# Mutations in a nanobody directed at a Vibrio DUF4019 protein

The target is a DUF4019 domain-containing protein from Vibrio, and the sequence used may represent one domain of it. The site combines a helical surface with neighbouring strands and loops.

Target sequence: MLNEQTATRLDVQQNDSLQWLKIVDLQHYQQSWEKASDYFQSQISQSDWVDAVSAVRSSIGELVSRDITMSKPVTPLSDAPEGEYNQCQYKSTFSQGEFIETVTLLKENGDWKVVGYFVK

The binder is a nanobody (VHH) of 117 residues, numbered sequentially along the chain rather than by an antibody convention.

Starting nanobody: QVQLQESGGGLVQPGGSLRLSCAASGSTISDNRVGWYRQAPGKQREPVAISFTEDKTAYAEPVKGRFTISRDNAQNKVYLQMNSLKPEDTAVYYCWLLGNEPSRLSWGQGTQVTVSS

All structures and changes in binding described here are computed, and none has been checked by experiment. Each candidate carries mutations in the nanobody and is compared with the parent sequence, the best design up to that point.

## S103E

Ser103, in CDR3, lies against target Phe40 and Trp49 and hydrogen-bonds to the backbone of target Tyr117. With glutamate here, predicted binding is essentially unchanged, and the parent sequence stays. Glu103 keeps the aromatic contacts without the hydrogen bond, suggesting that this bond is dispensable.

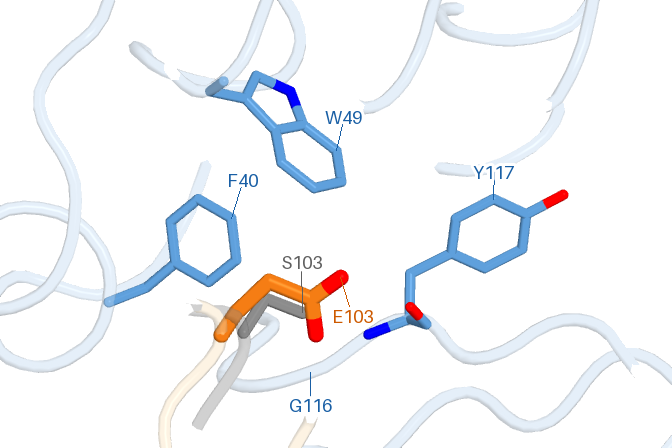
S103E near target Phe40, Trp49 and Tyr117, with the old side chain gray, the new one orange and target residues blue. These views use one predicted model apiece and draw its polar contacts as dashes; only those that persist from model to model count as bonds in the text.

## L105W

Leu105, also in CDR3, rests on target Asp48 and Ala52. Tryptophan gives weaker predicted binding and is set aside. No reliable pose emerges, though the indole ring may simply be too bulky to lie against this helix.

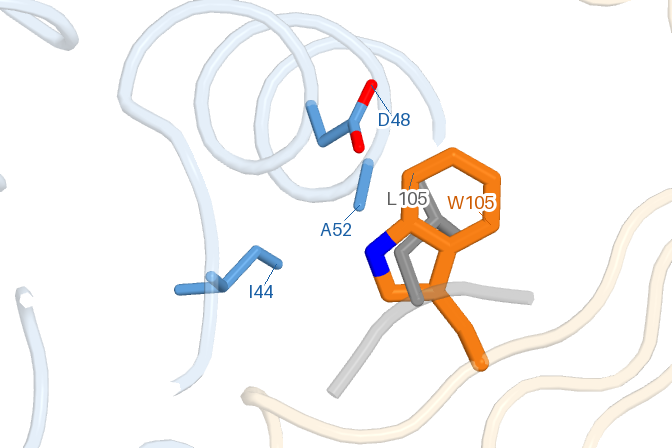
L105W beside target Ile44, Asp48 and Ala52.

## P102K

Pro102 in CDR3 contacts target Tyr39 and Gln43. When lysine replaces it, predicted binding is much stronger, and the candidate becomes the parent sequence.

Lys102 only grazes target Gln43 and Ile44, but the nanobody shifts. Its Arg33 gains a hydrogen bond to the backbone of target Val119 and its Glu61 one to target Gln96, while some packing elsewhere is lost. Removing the rigid proline may let the loop settle, and a positive charge may suit this acidic target.

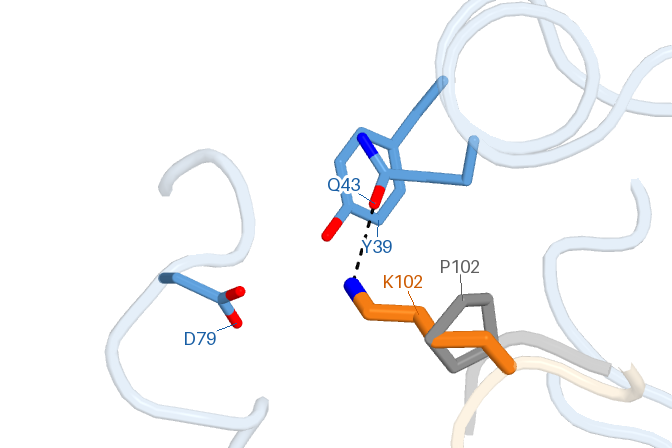
P102K with target Tyr39, Gln43 and Asp79, the old binder superimposed on the new pose.

## R33L

Arg33 in CDR1 lies on target Phe118 and bonds to the Val119 backbone. Predicted binding is reduced with leucine, which is not kept. Leu33 still touches Phe118 but cannot form the hydrogen bond, a likely cost in this setting. The bond from nanobody Glu61 to target Gln96 also disappears.

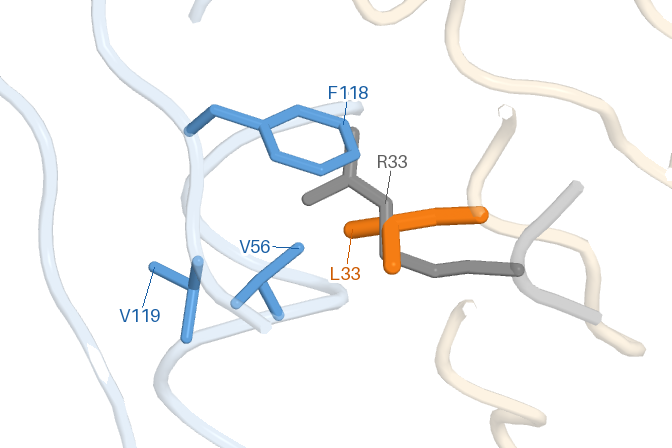
R33L near target Val56, Phe118 and Val119.

## L98Y

Leu98 in CDR3 sits against target Ala52. Exchanging it for tyrosine makes predicted binding much weaker, so the parent sequence stands. Without a dependable pose, contacts offer no explanation, although the ring may lack room among its present neighbours.

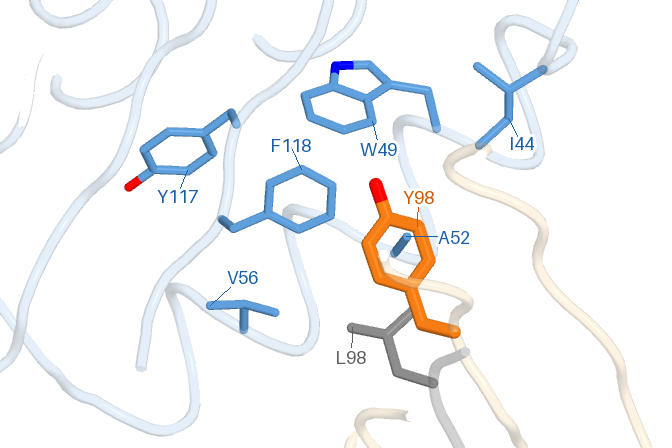
L98Y among target Ile44, Trp49, Ala52, Val56, Tyr117 and Phe118.

## R33I

Isoleucine now replaces Arg33, the partner of target Phe118 and the Val119 backbone. Predicted binding is weaker, and arginine stays. Ile33 retains Phe118 but loses the hydrogen bond, as leucine does. The pose shifts, and a new salt bridge from nanobody Arg45 to target Asp48 apparently fails to compensate.

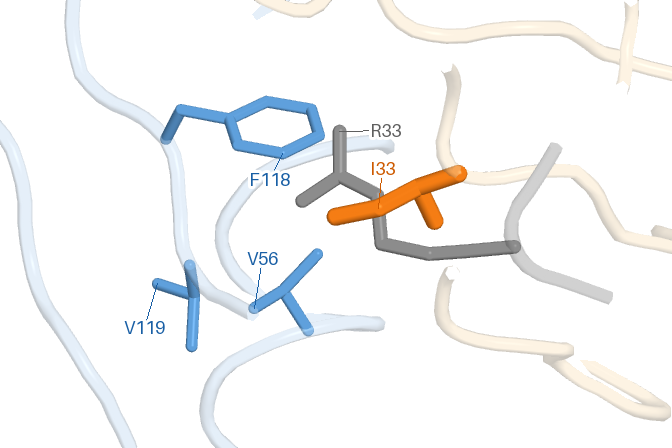
R33I near target Val56, Phe118 and Val119.

## F52I

Phe52 in CDR2 nestles among target Ile60, Phe99, Val119 and Lys120. Isoleucine sharply reduces predicted binding and is discarded. The complex has no trustworthy pose, plausibly because a smaller, branched side chain cannot fill this largely hydrophobic patch as the ring does.

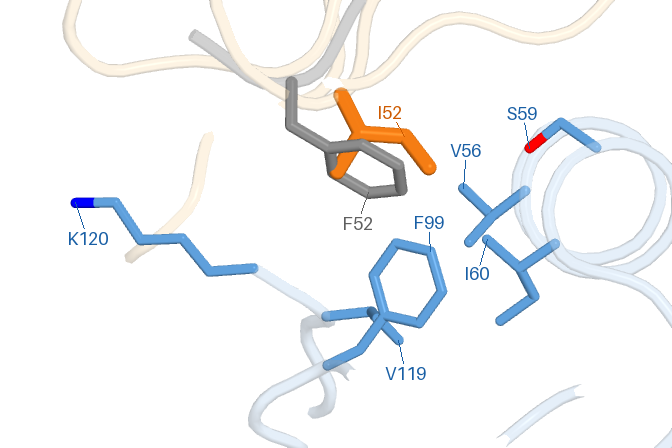
F52I with target Val56, Ile60, Phe99, Val119 and Lys120.

## K102L

Lys102, in light contact with target Gln43 and Ile44, is changed to leucine. Predicted binding is far weaker, and lysine is retained. Leu102 packs against target Tyr39, Ala80 and Val115, but the pose moves and nanobody Phe52 loses target Val119. The benefit of lysine therefore seems to involve its charge or polarity, beyond the removal of proline.

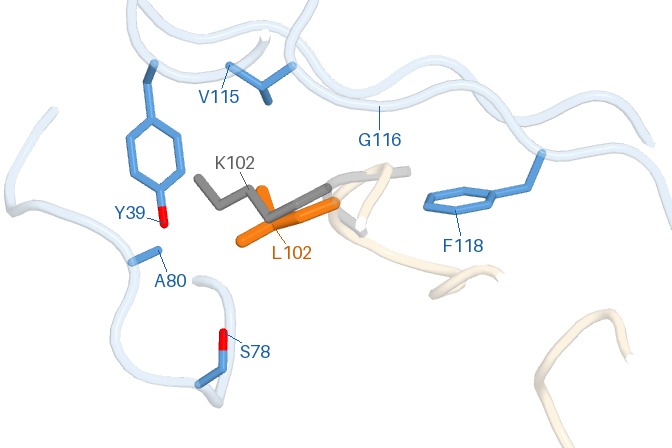
K102L with target Tyr39, Ala80 and Val115, the old binder superimposed on the new pose.

## E101A and S103R

In the current CDR3, Glu101 has no consistent target partner, and Ser103 just brushes target Ile44 and Ala52. With alanine and arginine in their places, predicted binding is improved, and both mutations are carried forward.

Ala101 likewise has no stable contact, while Arg103 skims a wider area that includes target Phe40, Asp48 and Val115. Nanobody Arg104 gains a salt bridge to target Asp48, although Arg45 loses one to target Asp51. A more positive loop may suit the acidic helix, but neither mutation can be credited alone.

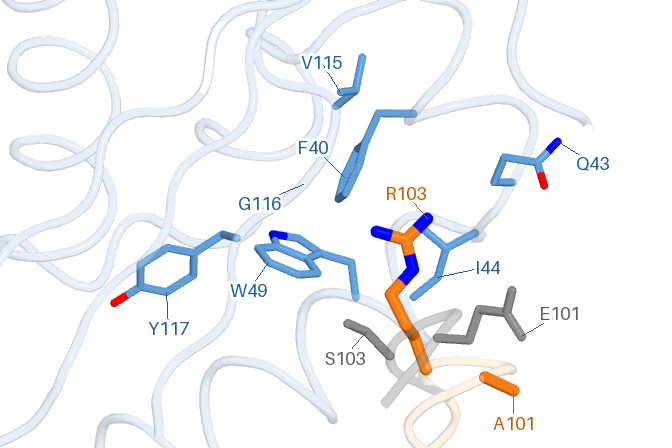
E101A and S103R, with target Phe40, Gln43, Ile44, Val115 and Gly116.

## R33L with Ala101 and Arg103 present

Arg33 now touches target Val56 as well as Phe118 and still bonds to the Val119 backbone. Leucine in this background leaves predicted binding greatly reduced, and the parent sequence is kept. Leu33 scarcely reaches target Val56 and Val119, and nanobody Phe52 loses target Val56. Nothing seems to replace the arginine's contribution.

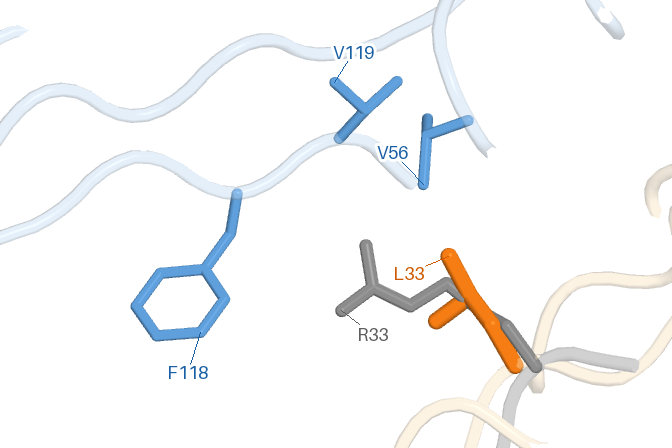
R33L near target Val56, Phe118 and Val119.

## R33L, A58G and L98Y

This candidate alters all three CDRs. Beforehand, Arg33 engages target Val56, Phe118 and Val119, Ala58 in CDR2 touches target Ile60, and Leu98 touches target Ala52. The combination gives stronger predicted binding and becomes the parent sequence.

In a shifted pose, Tyr98 spans target Ile44, Ala52 and Phe118, Leu33 lies on Phe118, and Gly58 hardly meets target Ser59. Framework Tyr37 gains a hydrogen bond to the backbone of target Asp51. R33L and L98Y each lower predicted binding alone, so their effects depend on context. Perhaps the shorter leucine makes room for tyrosine, which fills in for arginine, although the share due to Gly58 is unknown.

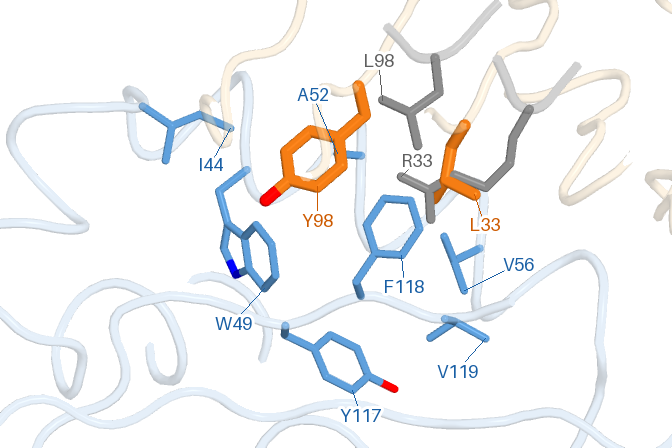
L98Y and R33L with target Ile44, Ala52, Tyr117, Phe118 and Val119.

## L105K

Leu105, still resting on target Asp48 and Ala52, becomes lysine. Predicted binding is much weaker, and the mutation is dropped. Lys105 keeps Asp48 and forms a salt bridge with target Asp51, but loses Ala52. An exposed charge pair is probably a poor substitute for the close nonpolar fit of leucine.

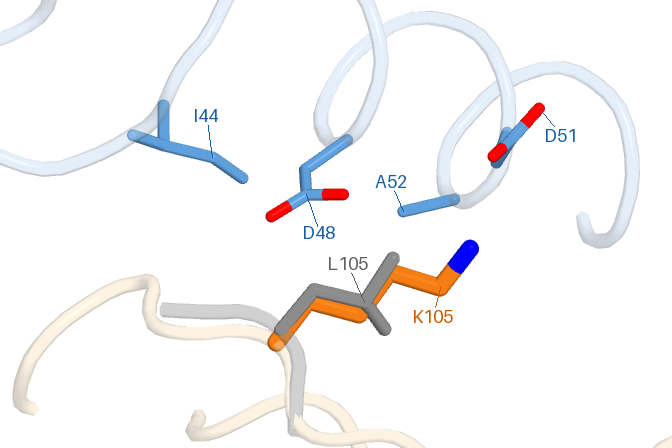
L105K beside target Asp48, Asp51 and Ala52.

## R103S

Arg103 now lies along target Val115 and Gly116, hydrogen-bonding to the Val115 backbone. Restoring serine improves predicted binding, and this candidate takes over as the parent sequence.

Ser103 contacts target Phe40 and makes a backbone hydrogen bond with target Gln43. Nanobody Tyr98 gains a bond to the target's Tyr117 backbone, Lys102 reaches target Leu77, and Arg104 meets Gln43. Larger residues are tolerated earlier, but with Tyr98 present a small one may let the loop seat more closely.

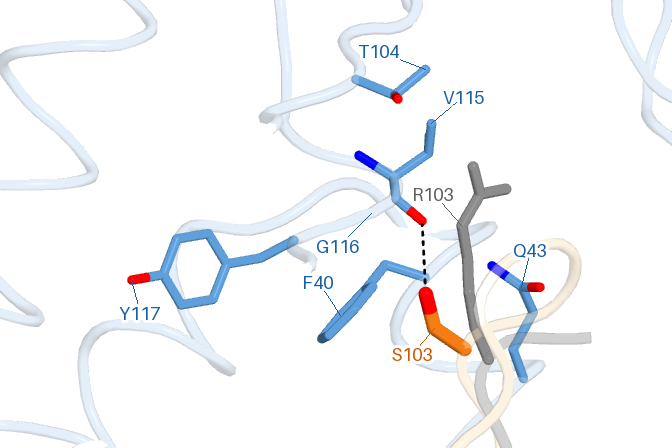
R103S with target Phe40, Gln43, Val115 and Gly116.

## N100D and A101V

In CDR3, Asn100 lies on target Phe118 and Ala101 grazes target Leu77. Aspartate and valine together make predicted binding far weaker, and neither is adopted. Val101 packs on Leu77, but Asp100 keeps only faint contacts, and nanobody Tyr98 loses target Ile44 and Ala52. Either the added negative charge or the branched valine could be unsettling the loop.

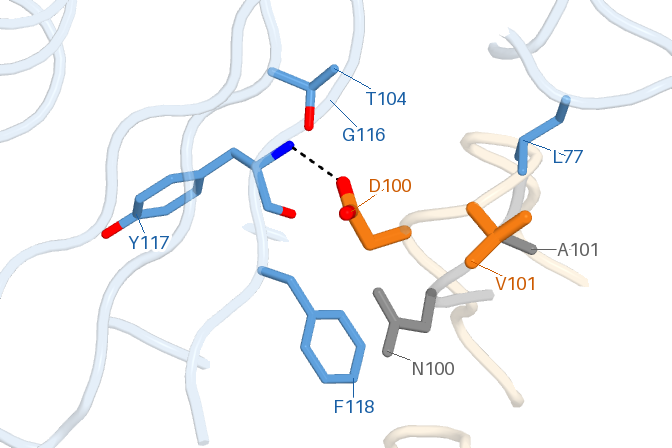
N100D and A101V near target Leu77, Tyr117 and Phe118.

## Y98M

Tyr98 packs against target Ile44, Ala52 and Phe118 and bonds to the Tyr117 backbone. With methionine, predicted binding is sharply reduced, so tyrosine remains. Met98 makes only glancing contacts, and framework Trp107 loses its hydrogen bond to target Asp48. This arrangement appears to need the ring, the hydroxyl or both.

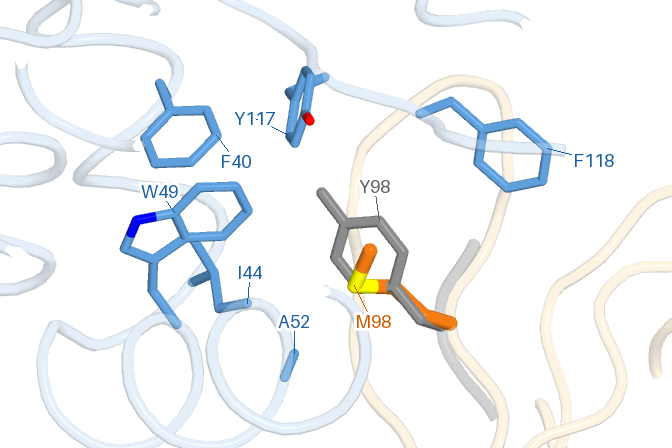
Y98M among target Ile44, Ala52, Tyr117 and Phe118.

## Y98I and N100M

Isoleucine replaces Tyr98, which links target Ile44, Ala52, Tyr117 and Phe118, while methionine replaces Asn100 on Phe118. Much weaker predicted binding follows, leaving the parent sequence in place. Met100 preserves the Phe118 contact, whereas Ile98 only just reaches Ala52. Given the Y98M result, losing tyrosine is the likelier cause, though this pair does not isolate it.

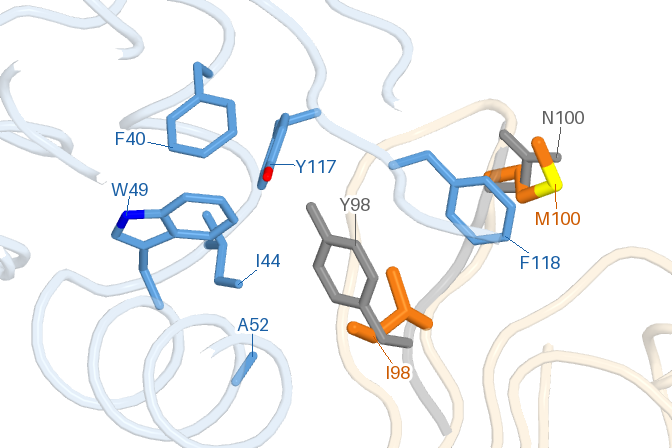
Y98I and N100M with target Ile44, Ala52, Tyr117 and Phe118.

## G99E

Gly99 in CDR3 makes marginal contact with target Phe118. Glutamate leaves predicted binding about the same and is not carried forward. Glu99 finds no regular partner, nanobody Leu33 and Tyr98 lose target Phe118, and Tyr98 also loses target Ile44. The contacts do not explain why these losses cost so little.

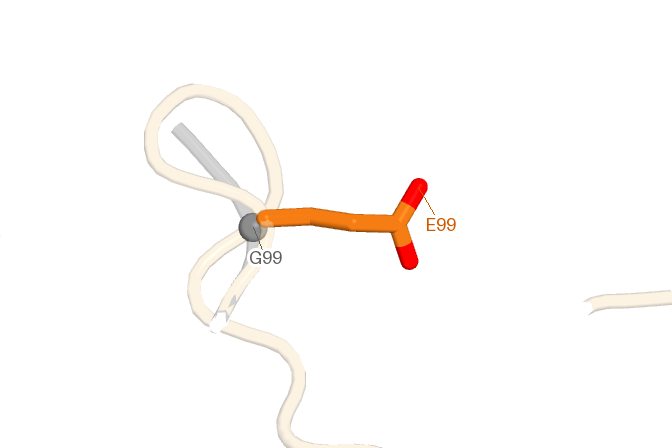
G99E, with no target residue near enough to be drawn.

## The resulting design

The best design is the R103S candidate, which differs from the start by R33L, A58G, L98Y, E101A and P102K. Its predicted binding is much stronger than that of the starting nanobody, and its interface is modelled with confidence.

Final nanobody: QVQLQESGGGLVQPGGSLRLSCAASGSTISDNLVGWYRQAPGKQREPVAISFTEDKTGYAEPVKGRFTISRDNAQNKVYLQMNSLKPEDTAVYYCWLYGNAKSRLSWGQGTQVTVSS

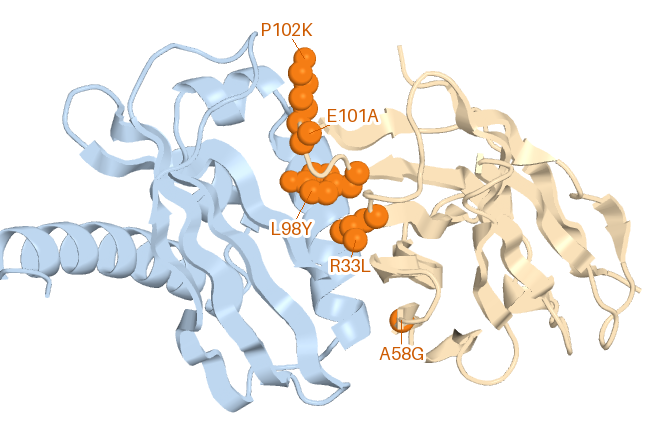
The whole final complex, with the target pale blue, the binder pale orange and side chains that differ from the start as orange spheres.

## What the target asks of a binder

The predictions favor two aromatic anchors. Nanobody Phe52 covers target Val56, Ile60, Phe99, Val119 and Lys120. Tyr98 joins target Ile44 and Ala52 to Phe118 and bonds to the Tyr117 backbone, but is favored only in the background that includes Leu33 and Gly58. Without these accompanying changes, arginine is preferred at position 33.

Elsewhere in CDR3, the predictions favor lysine at 102, which ends up on target Leu77 and salt-bridged to Asp79, a small serine at 103 by target Phe40 and Gln43, and leucine at 105 against target Asp48 and Ala52. Framework Tyr37 and Trp107 add hydrogen bonds to the target's Asp51 backbone and Asp48, respectively, although neither is tested by mutation.

The predictions disfavor aliphatic replacements for the established anchors, proline or leucine at 102, tryptophan or lysine at 105, and Asp100 paired with Val101. A new salt bridge or extra packing does not ensure stronger predicted binding, and each side chain is best judged together with its neighbours.